# Varying an antibody against a peptidase A2 domain

The binder covered a patch of strands and loops on a peptidase A2 domain-containing protein from the TACK group of archaea. This surface offered aromatic and aliphatic side chains for packing, and exposed backbone for hydrogen bonds. All structures and outcomes here are computed predictions, untested by experiment.

Target sequence: MKYNFKYSPPAPSLKVKFTKPFSNRSLDLQAKLDTGADMTVIPQHVIGKLKLIPVSRISVSSFDGREVWRYTYFVNLSFRNFEYKMVEVINAKRRDALLGRDVLNRMKIVLNGKKLSFSLLNP

Starting antibody Fv, numbered sequentially along each chain: VH: QVQLVQSGAEVKKPGASVKVSCKASGYMLTLYYMHWVRQAPGQGLEWMGYINPKNGNTKYHQNFKDRVTMTRDTSISTAYMELSRLRSDDTAVYYCARGGGVKHKNNILIYWGQGTTVTVSS VL: DIVMSQSPSSLSASVGDRVTITCKSSQSLFNSKKHLNLLAWYQQKPGKSPKLLIYWADLRYSGVPDRFSGSGSGTDFTLTISSLQPEDFATYYCQQSYDDATFGQGTKLEIK

Computed backbone of the complex, before any changes:
């Protein structure tokens, strides 16, 4: 798969279908692979569009090291031949989602920065 | 749509047992705690206990610990509450209610069954 | 065991009134790991199952009118109805969600 050149510099990203568990409510959006993120992050507007209900609350560290408290939500994720149900995510003010290590550690990832390509293996 | 449908009303004599069923639909039974709450006529809500349907583990309120048994059958998406050695003061409406996800145990009761009236009389 | 106490046991009020119901717990309901006060409020009408109004002390459940609000922390909690409507005459229960699901004794709200 090629990196997405919409980002500067280019980044590994792909379209992911997010679904409210136990429903047909879904939407597709770009998700950047982010090995620096502990948890998968969805844009704030996804909460309203999927009518997600908070399921817990956790402390997360912001970029500057401050701790903030975020509600968590359950979603189902699907992309290519991968499917992950009941993934606990946080929301943020963003356009695109982030796939964090909660998802990425469940697959083999190859990042080739010189070719600006990546692969996702072993669903 | 999440729905909890309970078994019908029961009339019992003192000393008998009653087993109330709660059939869940619209979600996987094993993902959420199931609570049982009763309400005697003109009285408040009384929490009886919960079951984790994934592993069958239970917690019972001290007032019922010796007489209540909560079970489930995941193959038919159904939880059960059995109360033994019935007394006249066990006359009540018995509710099942879905708690929080088994991962987060938040004990918030969003979805309730319609209630099952149990009458215990001579 | 966490004991929940509601006040008052009953209350008479008119449409348009502001109503306040209090709930006290025998121990703190604050969960420091989640930074949440684990208390819920329910409304119940005769012959019906209870309905969730407020959870985590102050978070309104979906579809609940904004005249319902919750506040408080630790051991002391309040449900407020800012402008009473005819459909709000019911019994209200607080419930600790900290380690199990025990309820207060209820507050019956009646039309004056």

Initially, heavy-chain Tyr27 and Leu31 rested against target Phe22, and heavy-chain His104 hydrogen-bonded to target Glu88. Light-chain Trp56 lay across target Pro54, Val55, Ser56 and Tyr71. Each mutant was made from, and compared with, the running best.

## Heavy-chain Pro26, light-chain Ile36

Introducing proline in place of heavy-chain Gly26 and isoleucine in place of light-chain Leu36 was predicted to lower binding sharply. Gly26 had grazed target Phe22, and Leu36 had leaned on target Arg57. The mutant could not be placed reliably; proline's rigidity or isoleucine's branching may have strained a loop.

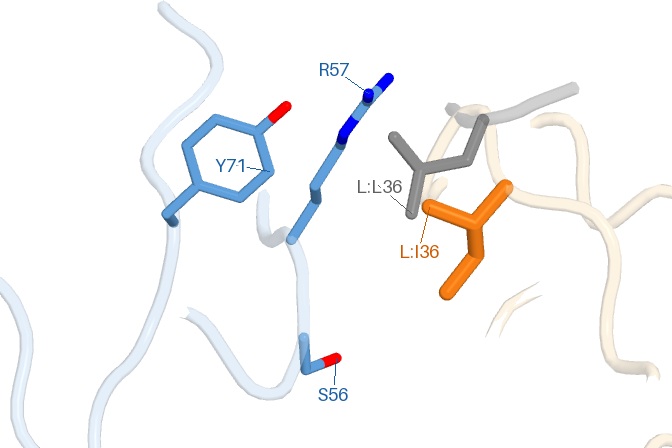
Isoleucine (orange) in place of light-chain Leu36 (gray), with target Ser56, Arg57 and Tyr71 (blue). In every panel, a dashed line is a polar contact in that particular model; the text goes by what most predictions agree on, which may be fewer bonds.

## Heavy-chain His101 and Tyr110, light-chain Gly100

If histidine and tyrosine stood in place of heavy-chain Gly101 and Ile110, and glycine in place of light-chain Asp100, predicted binding was far poorer. None of the original residues had touched the target steadily, and no dependable complex emerged, so contacts do not explain the loss.

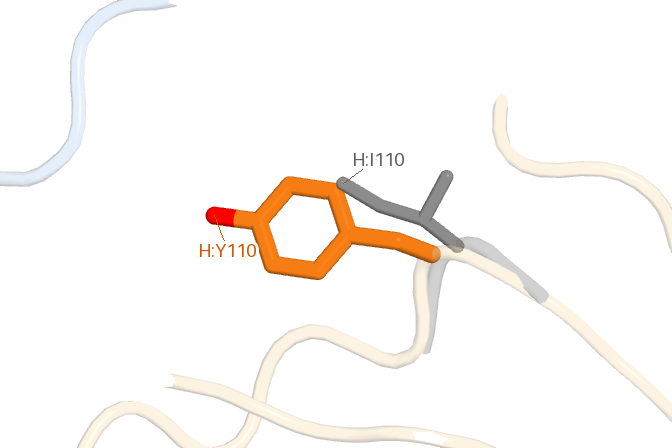
Tyrosine in place of heavy-chain Ile110, overlaid on the earlier pose.

## Heavy-chain Glu28 and Tyr110, light-chain Gly100

With glutamate and tyrosine in place of heavy-chain Met28 and Ile110, and glycine in place of light-chain Asp100, the modelled association improved. Glu28 packed against target Phe22, presumably through its methylene groups, where methionine had only brushed it. Tyr110 grazed target Pro54, light-chain Leu59 gained packing there, and Gly100 made no steady contact. All three changes were carried forward, their separate contributions unresolved.

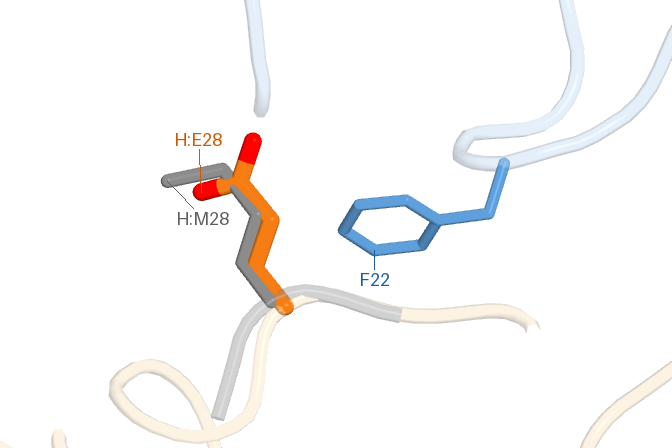
Glutamate in place of heavy-chain Met28, with target Phe22.

## Heavy-chain Phe110, light-chain Asn35

When phenylalanine was put in place of heavy-chain Tyr110 and asparagine in place of light-chain His35, binding was expected to strengthen. Asn35 preserved histidine's backbone hydrogen bond to target Arg57 and its packing against target Trp69. Position 110 traded a faint contact with target Pro54 for one with Ile53. These small differences hardly explain the gain. Both changes joined the running best.

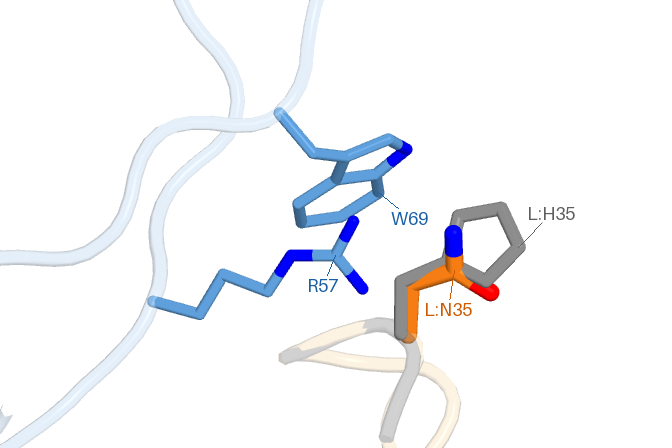
Asparagine in place of light-chain His35, with target Arg57 and Trp69.

## Heavy-chain Phe27, light-chain Ser34 and Met61

Introducing phenylalanine in place of heavy-chain Tyr27, with serine and methionine in place of light-chain Lys34 and Tyr61, greatly lowered predicted binding. The tyrosines had packed against target Phe22 and Ile53 respectively, and Lys34 had hydrogen-bonded to target Ser56. Serine may have been too short to reach, although no reliable structure showed this.

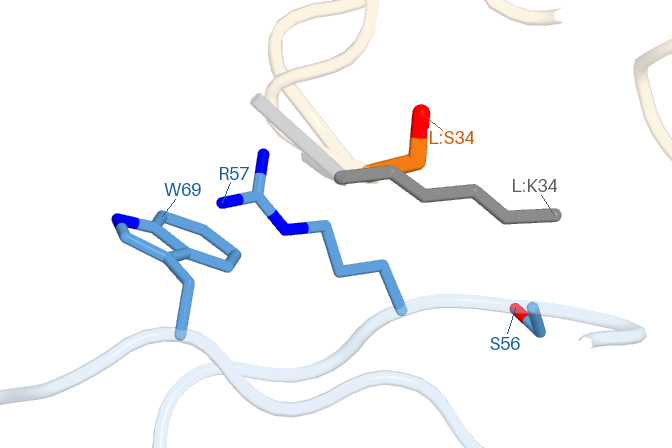
Serine in place of light-chain Lys34, overlaid on the earlier pose, with target Ser56, Arg57 and Trp69.

## Light-chain Glu33

If glutamate stood in place of light-chain Lys33, computed binding was comparable. Either residue merely skimmed target Trp69, suggesting that charge mattered little at this edge. The change was not kept.

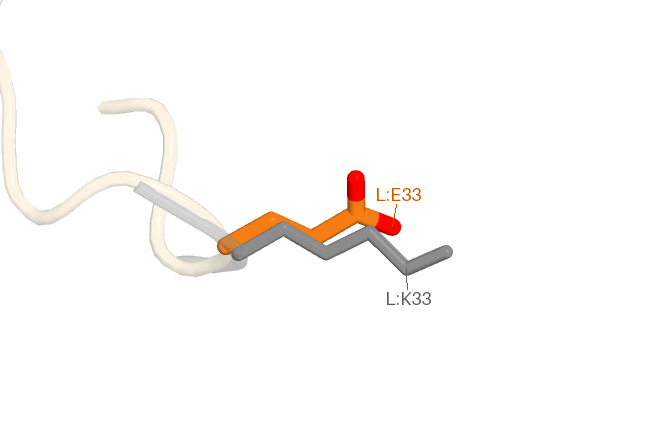
Glutamate in place of light-chain Lys33.

## Heavy-chain Val104, light-chain Val55

With valine in place of both heavy-chain His104 and light-chain Tyr55, the modelled association deteriorated severely. His104 had packed against target Val55 and Ser56 while hydrogen-bonding to Glu88. Tyr55, a framework residue, had bonded to the backbone of target Pro54. Valine's side chain can make neither bond, perhaps explaining why no convincing complex formed.

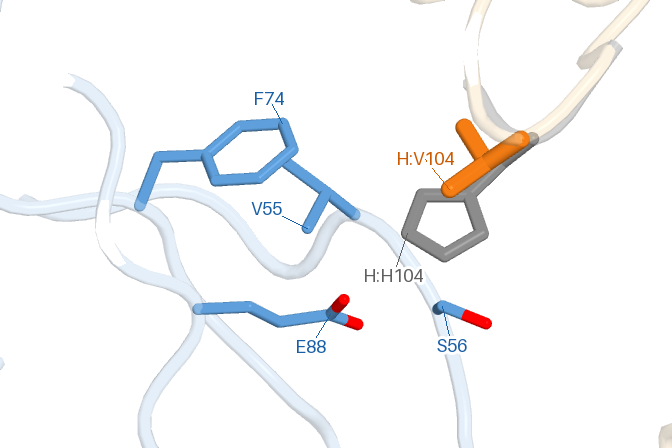
Valine in place of heavy-chain His104, overlaid on the earlier pose, with target Val55, Ser56, Phe74 and Glu88.

## Heavy-chain Val32, light-chain Leu35

When valine was put in place of heavy-chain Tyr32 and leucine in place of light-chain Asn35, binding was expected to weaken. Leu35 retained asparagine's contacts, and Val32 packed against target Phe22, which tyrosine had only grazed. Heavy-chain Val2 and Arg98 also reached that ring, but Glu28 and Leu31 left it, and light-chain Leu59 lost target Tyr71. The exchange apparently cost more than it returned.

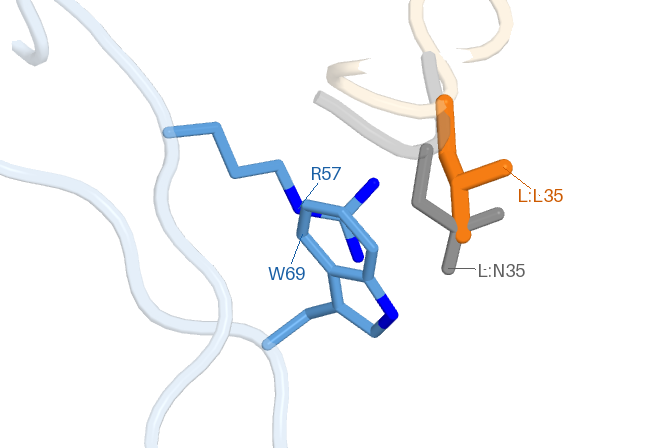
Leucine in place of light-chain Asn35, with target Arg57 and Trp69.

## Heavy-chain Met28, Ile106 and Leu111

Introducing methionine, isoleucine and leucine in place of heavy-chain Glu28, Asn106 and Tyr111 was predicted to lower binding steeply. Glu28 had rested on target Phe22, while Asn106 and Tyr111 had lightly touched target Val55 and Ile53. The mutant's placement was uncertain, and no single change could be blamed.

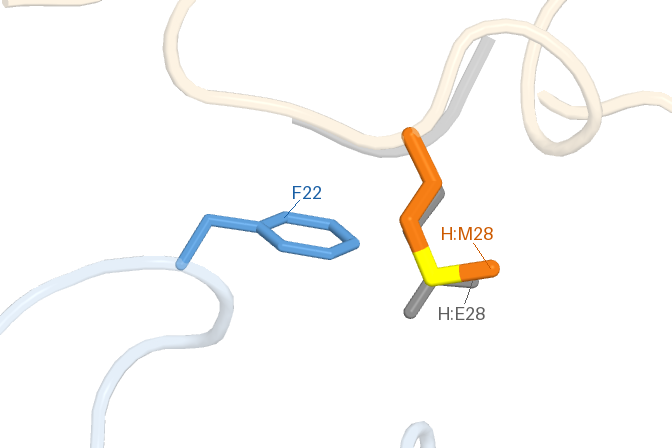
Methionine in place of heavy-chain Glu28, overlaid on the earlier pose, with target Phe22.

## Heavy-chain Phe26 and Ser27, light-chain Gln35

If phenylalanine and serine stood in place of heavy-chain Gly26 and Tyr27, and glutamine in place of light-chain Asn35, predicted binding was much poorer. No trustworthy pose was found. Removing tyrosine's ring from target Phe22 was one plausible cause, as was losing the flexible glycine beside it.

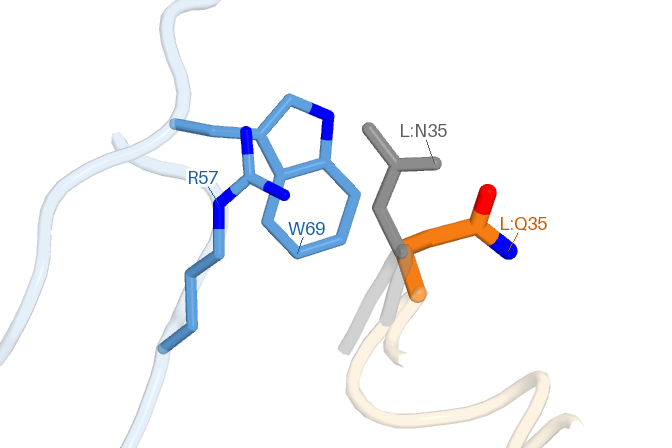
Glutamine in place of light-chain Asn35, with target Arg57 and Trp69.

## Heavy-chain Leu26 and Thr32, light-chain Ile61

With leucine and threonine in place of heavy-chain Gly26 and Tyr32, and isoleucine in place of light-chain Tyr61, the computed association deteriorated greatly. Ile61 still met target Ile53, but the antibody shifted and Thr32 found no steady partner. Heavy-chain Glu28 and Leu31 lost target Phe22, and light-chain Leu59 lost target Tyr71, as in the Val32 mutant.

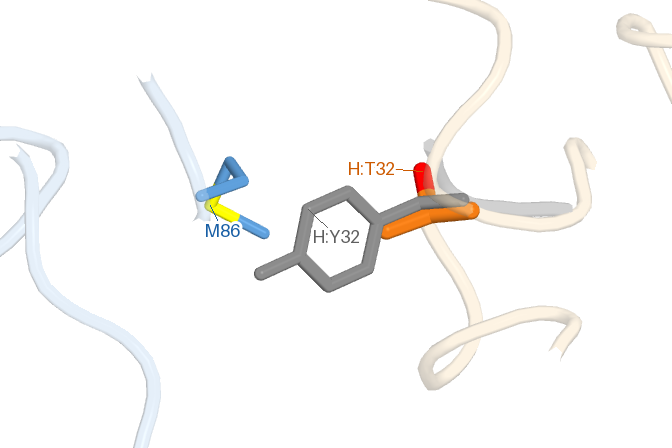
Threonine in place of heavy-chain Tyr32, with target Met86 and the old binder overlaid on the new pose.

## Heavy-chain Lys31, light-chain Glu34 and Asn56

When lysine was put in place of heavy-chain Leu31, and glutamate and asparagine in place of light-chain Lys34 and Trp56, binding was expected to weaken drastically. The antibody docked differently, probably because two hydrophobic contacts were gone. Leu31 had covered target Phe22 and Met86, whereas Lys31 bonded to the backbone of target Ser59. Tryptophan's broad footprint shrank to a touch on target Pro54, and Glu34 lacked lysine's bond to target Ser56.

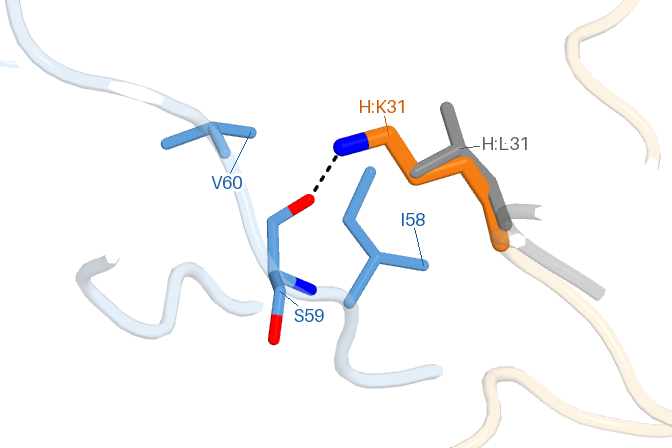
Lysine in place of heavy-chain Leu31, with target Ile58, Ser59 and Val60 and the old binder overlaid on the new pose.

## Heavy-chain His101

Introducing histidine in place of heavy-chain Gly101 was predicted to raise binding. Glycine had made no steady contact, whereas the histidine ring packed against target Phe74, probably filling unused space. The change was carried forward. It had appeared earlier in a much poorer mutant, so its value was either masked there or dependent on the surrounding sequence.

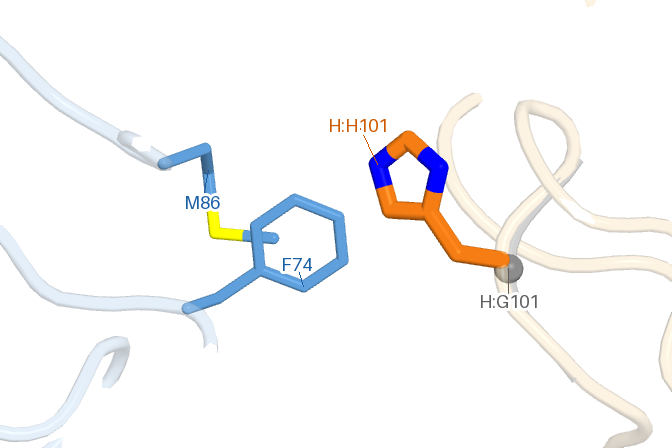
Histidine in place of heavy-chain Gly101, with target Phe74 and Met86.

## Heavy-chain Tyr28, light-chain Val34 and Ser35

If tyrosine stood in place of heavy-chain Glu28, and valine and serine in place of light-chain Lys34 and Asn35, modelled binding was far poorer. The antibody slid, with Val34 taking over Asn35's contacts to target Arg57 and Trp69. Despite new contacts elsewhere, heavy-chain Tyr27, Tyr28 and Leu31 no longer packed against target Phe22, nor heavy-chain His101 against target Phe74.

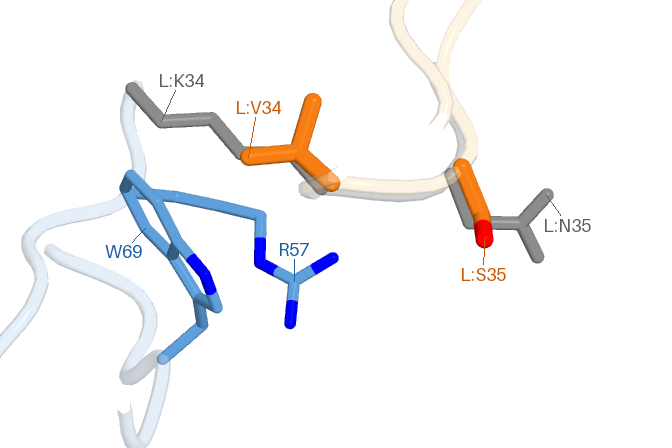
Valine and serine in place of light-chain Lys34 and Asn35, with target Arg57 and Trp69 and the old binder overlaid on the new pose.

## Heavy-chain Asp106, light-chain Glu34 and Phe55

With aspartate in place of heavy-chain Asn106, and glutamate and phenylalanine in place of light-chain Lys34 and Tyr55, the predicted association deteriorated sharply. Asn106 and Tyr55 had hydrogen-bonded to the target backbone at Val55 and Pro54. Their replacements lack side-chain donors, which, alongside the added negative charge, may explain why no reliable pose appeared.

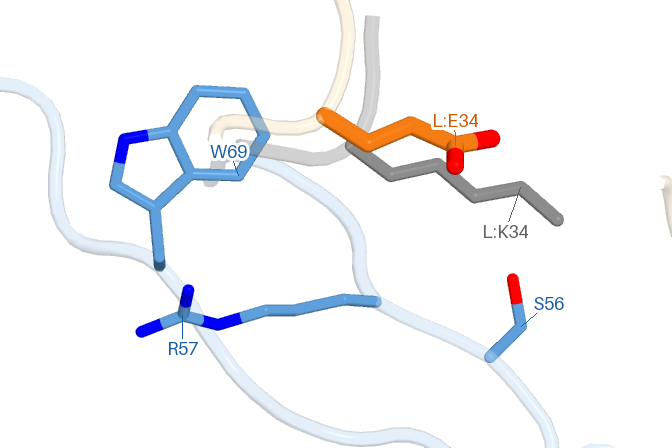
Glutamate in place of light-chain Lys34, overlaid on the earlier pose, with target Ser56, Arg57 and Trp69.

## Heavy-chain Phe32, light-chain Met55

When phenylalanine was put in place of heavy-chain Tyr32 and methionine in place of light-chain Tyr55, binding was expected to persist about unchanged. The hydrogen bonds to target Pro54 and Val55 disappeared, so neither seemed indispensable. Closer packing of Phe32 against target Phe22 may have compensated. Neither change was kept.

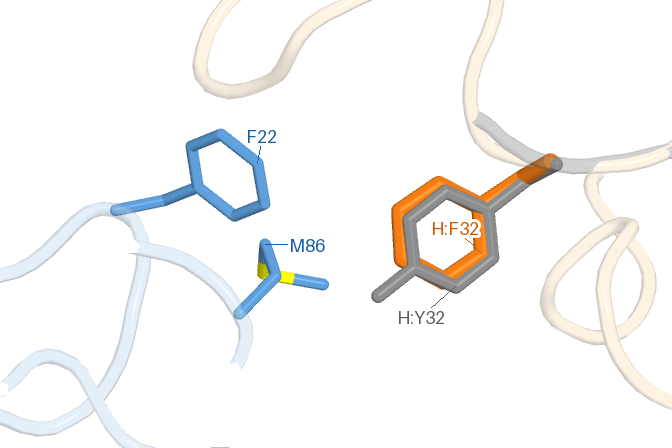
Phenylalanine in place of heavy-chain Tyr32, with target Phe22 and Met86.

## What the target wants from a binder

The best design carried heavy-chain Glu28, His101 and Phe110 with light-chain Asn35 and Gly100. Its interface was confidently modelled, and its predicted binding far exceeded that of the start.

Final sequence: VH: QVQLVQSGAEVKKPGASVKVSCKASGYELTLYYMHWVRQAPGQGLEWMGYINPKNGNTKYHQNFKDRVTMTRDTSISTAYMELSRLRSDDTAVYYCARGGHVKHKNNILFYWGQGTTVTVSS VL: DIVMSQSPSSLSASVGDRVTITCKSSQSLFNSKKNLNLLAWYQQKPGKSPKLLIYWADLRYSGVPDRFSGSGSGTDFTLTISSLQPEDFATYYCQQSYDGATFGQGTKLEIK

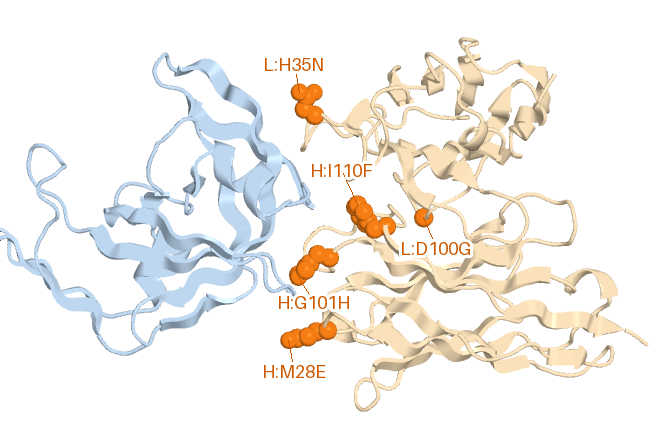
The final complex, with the target pale blue, the binder pale orange and changed side chains as orange spheres.

The predictions favored covering target Phe22 with the nonpolar parts of heavy-chain Tyr27, Glu28 and Leu31, and target Phe74 with the ring of heavy-chain His101, the only gain traced to a single change. Polar side chains suited the adjoining strands: heavy-chain Lys103 formed a salt bridge with target Glu88, while heavy-chain His104 and Asn106 supplied hydrogen bonds.

On the light chain, they favored a broad aromatic at position 56, flanked by hydrophobic Leu59 and Tyr61, over target Ile53 to Ser56 and Tyr71. Light-chain Asn35 and Leu36 together held target Arg57 and Trp69.

They disfavored small side chains in place of heavy-chain His104 or light-chain Trp56, and any replacement tried for heavy-chain Gly26, heavy-chain Tyr27 or light-chain Lys34, although each warning rests on combined changes. Above all, they favored adding packing while preserving the existing pose.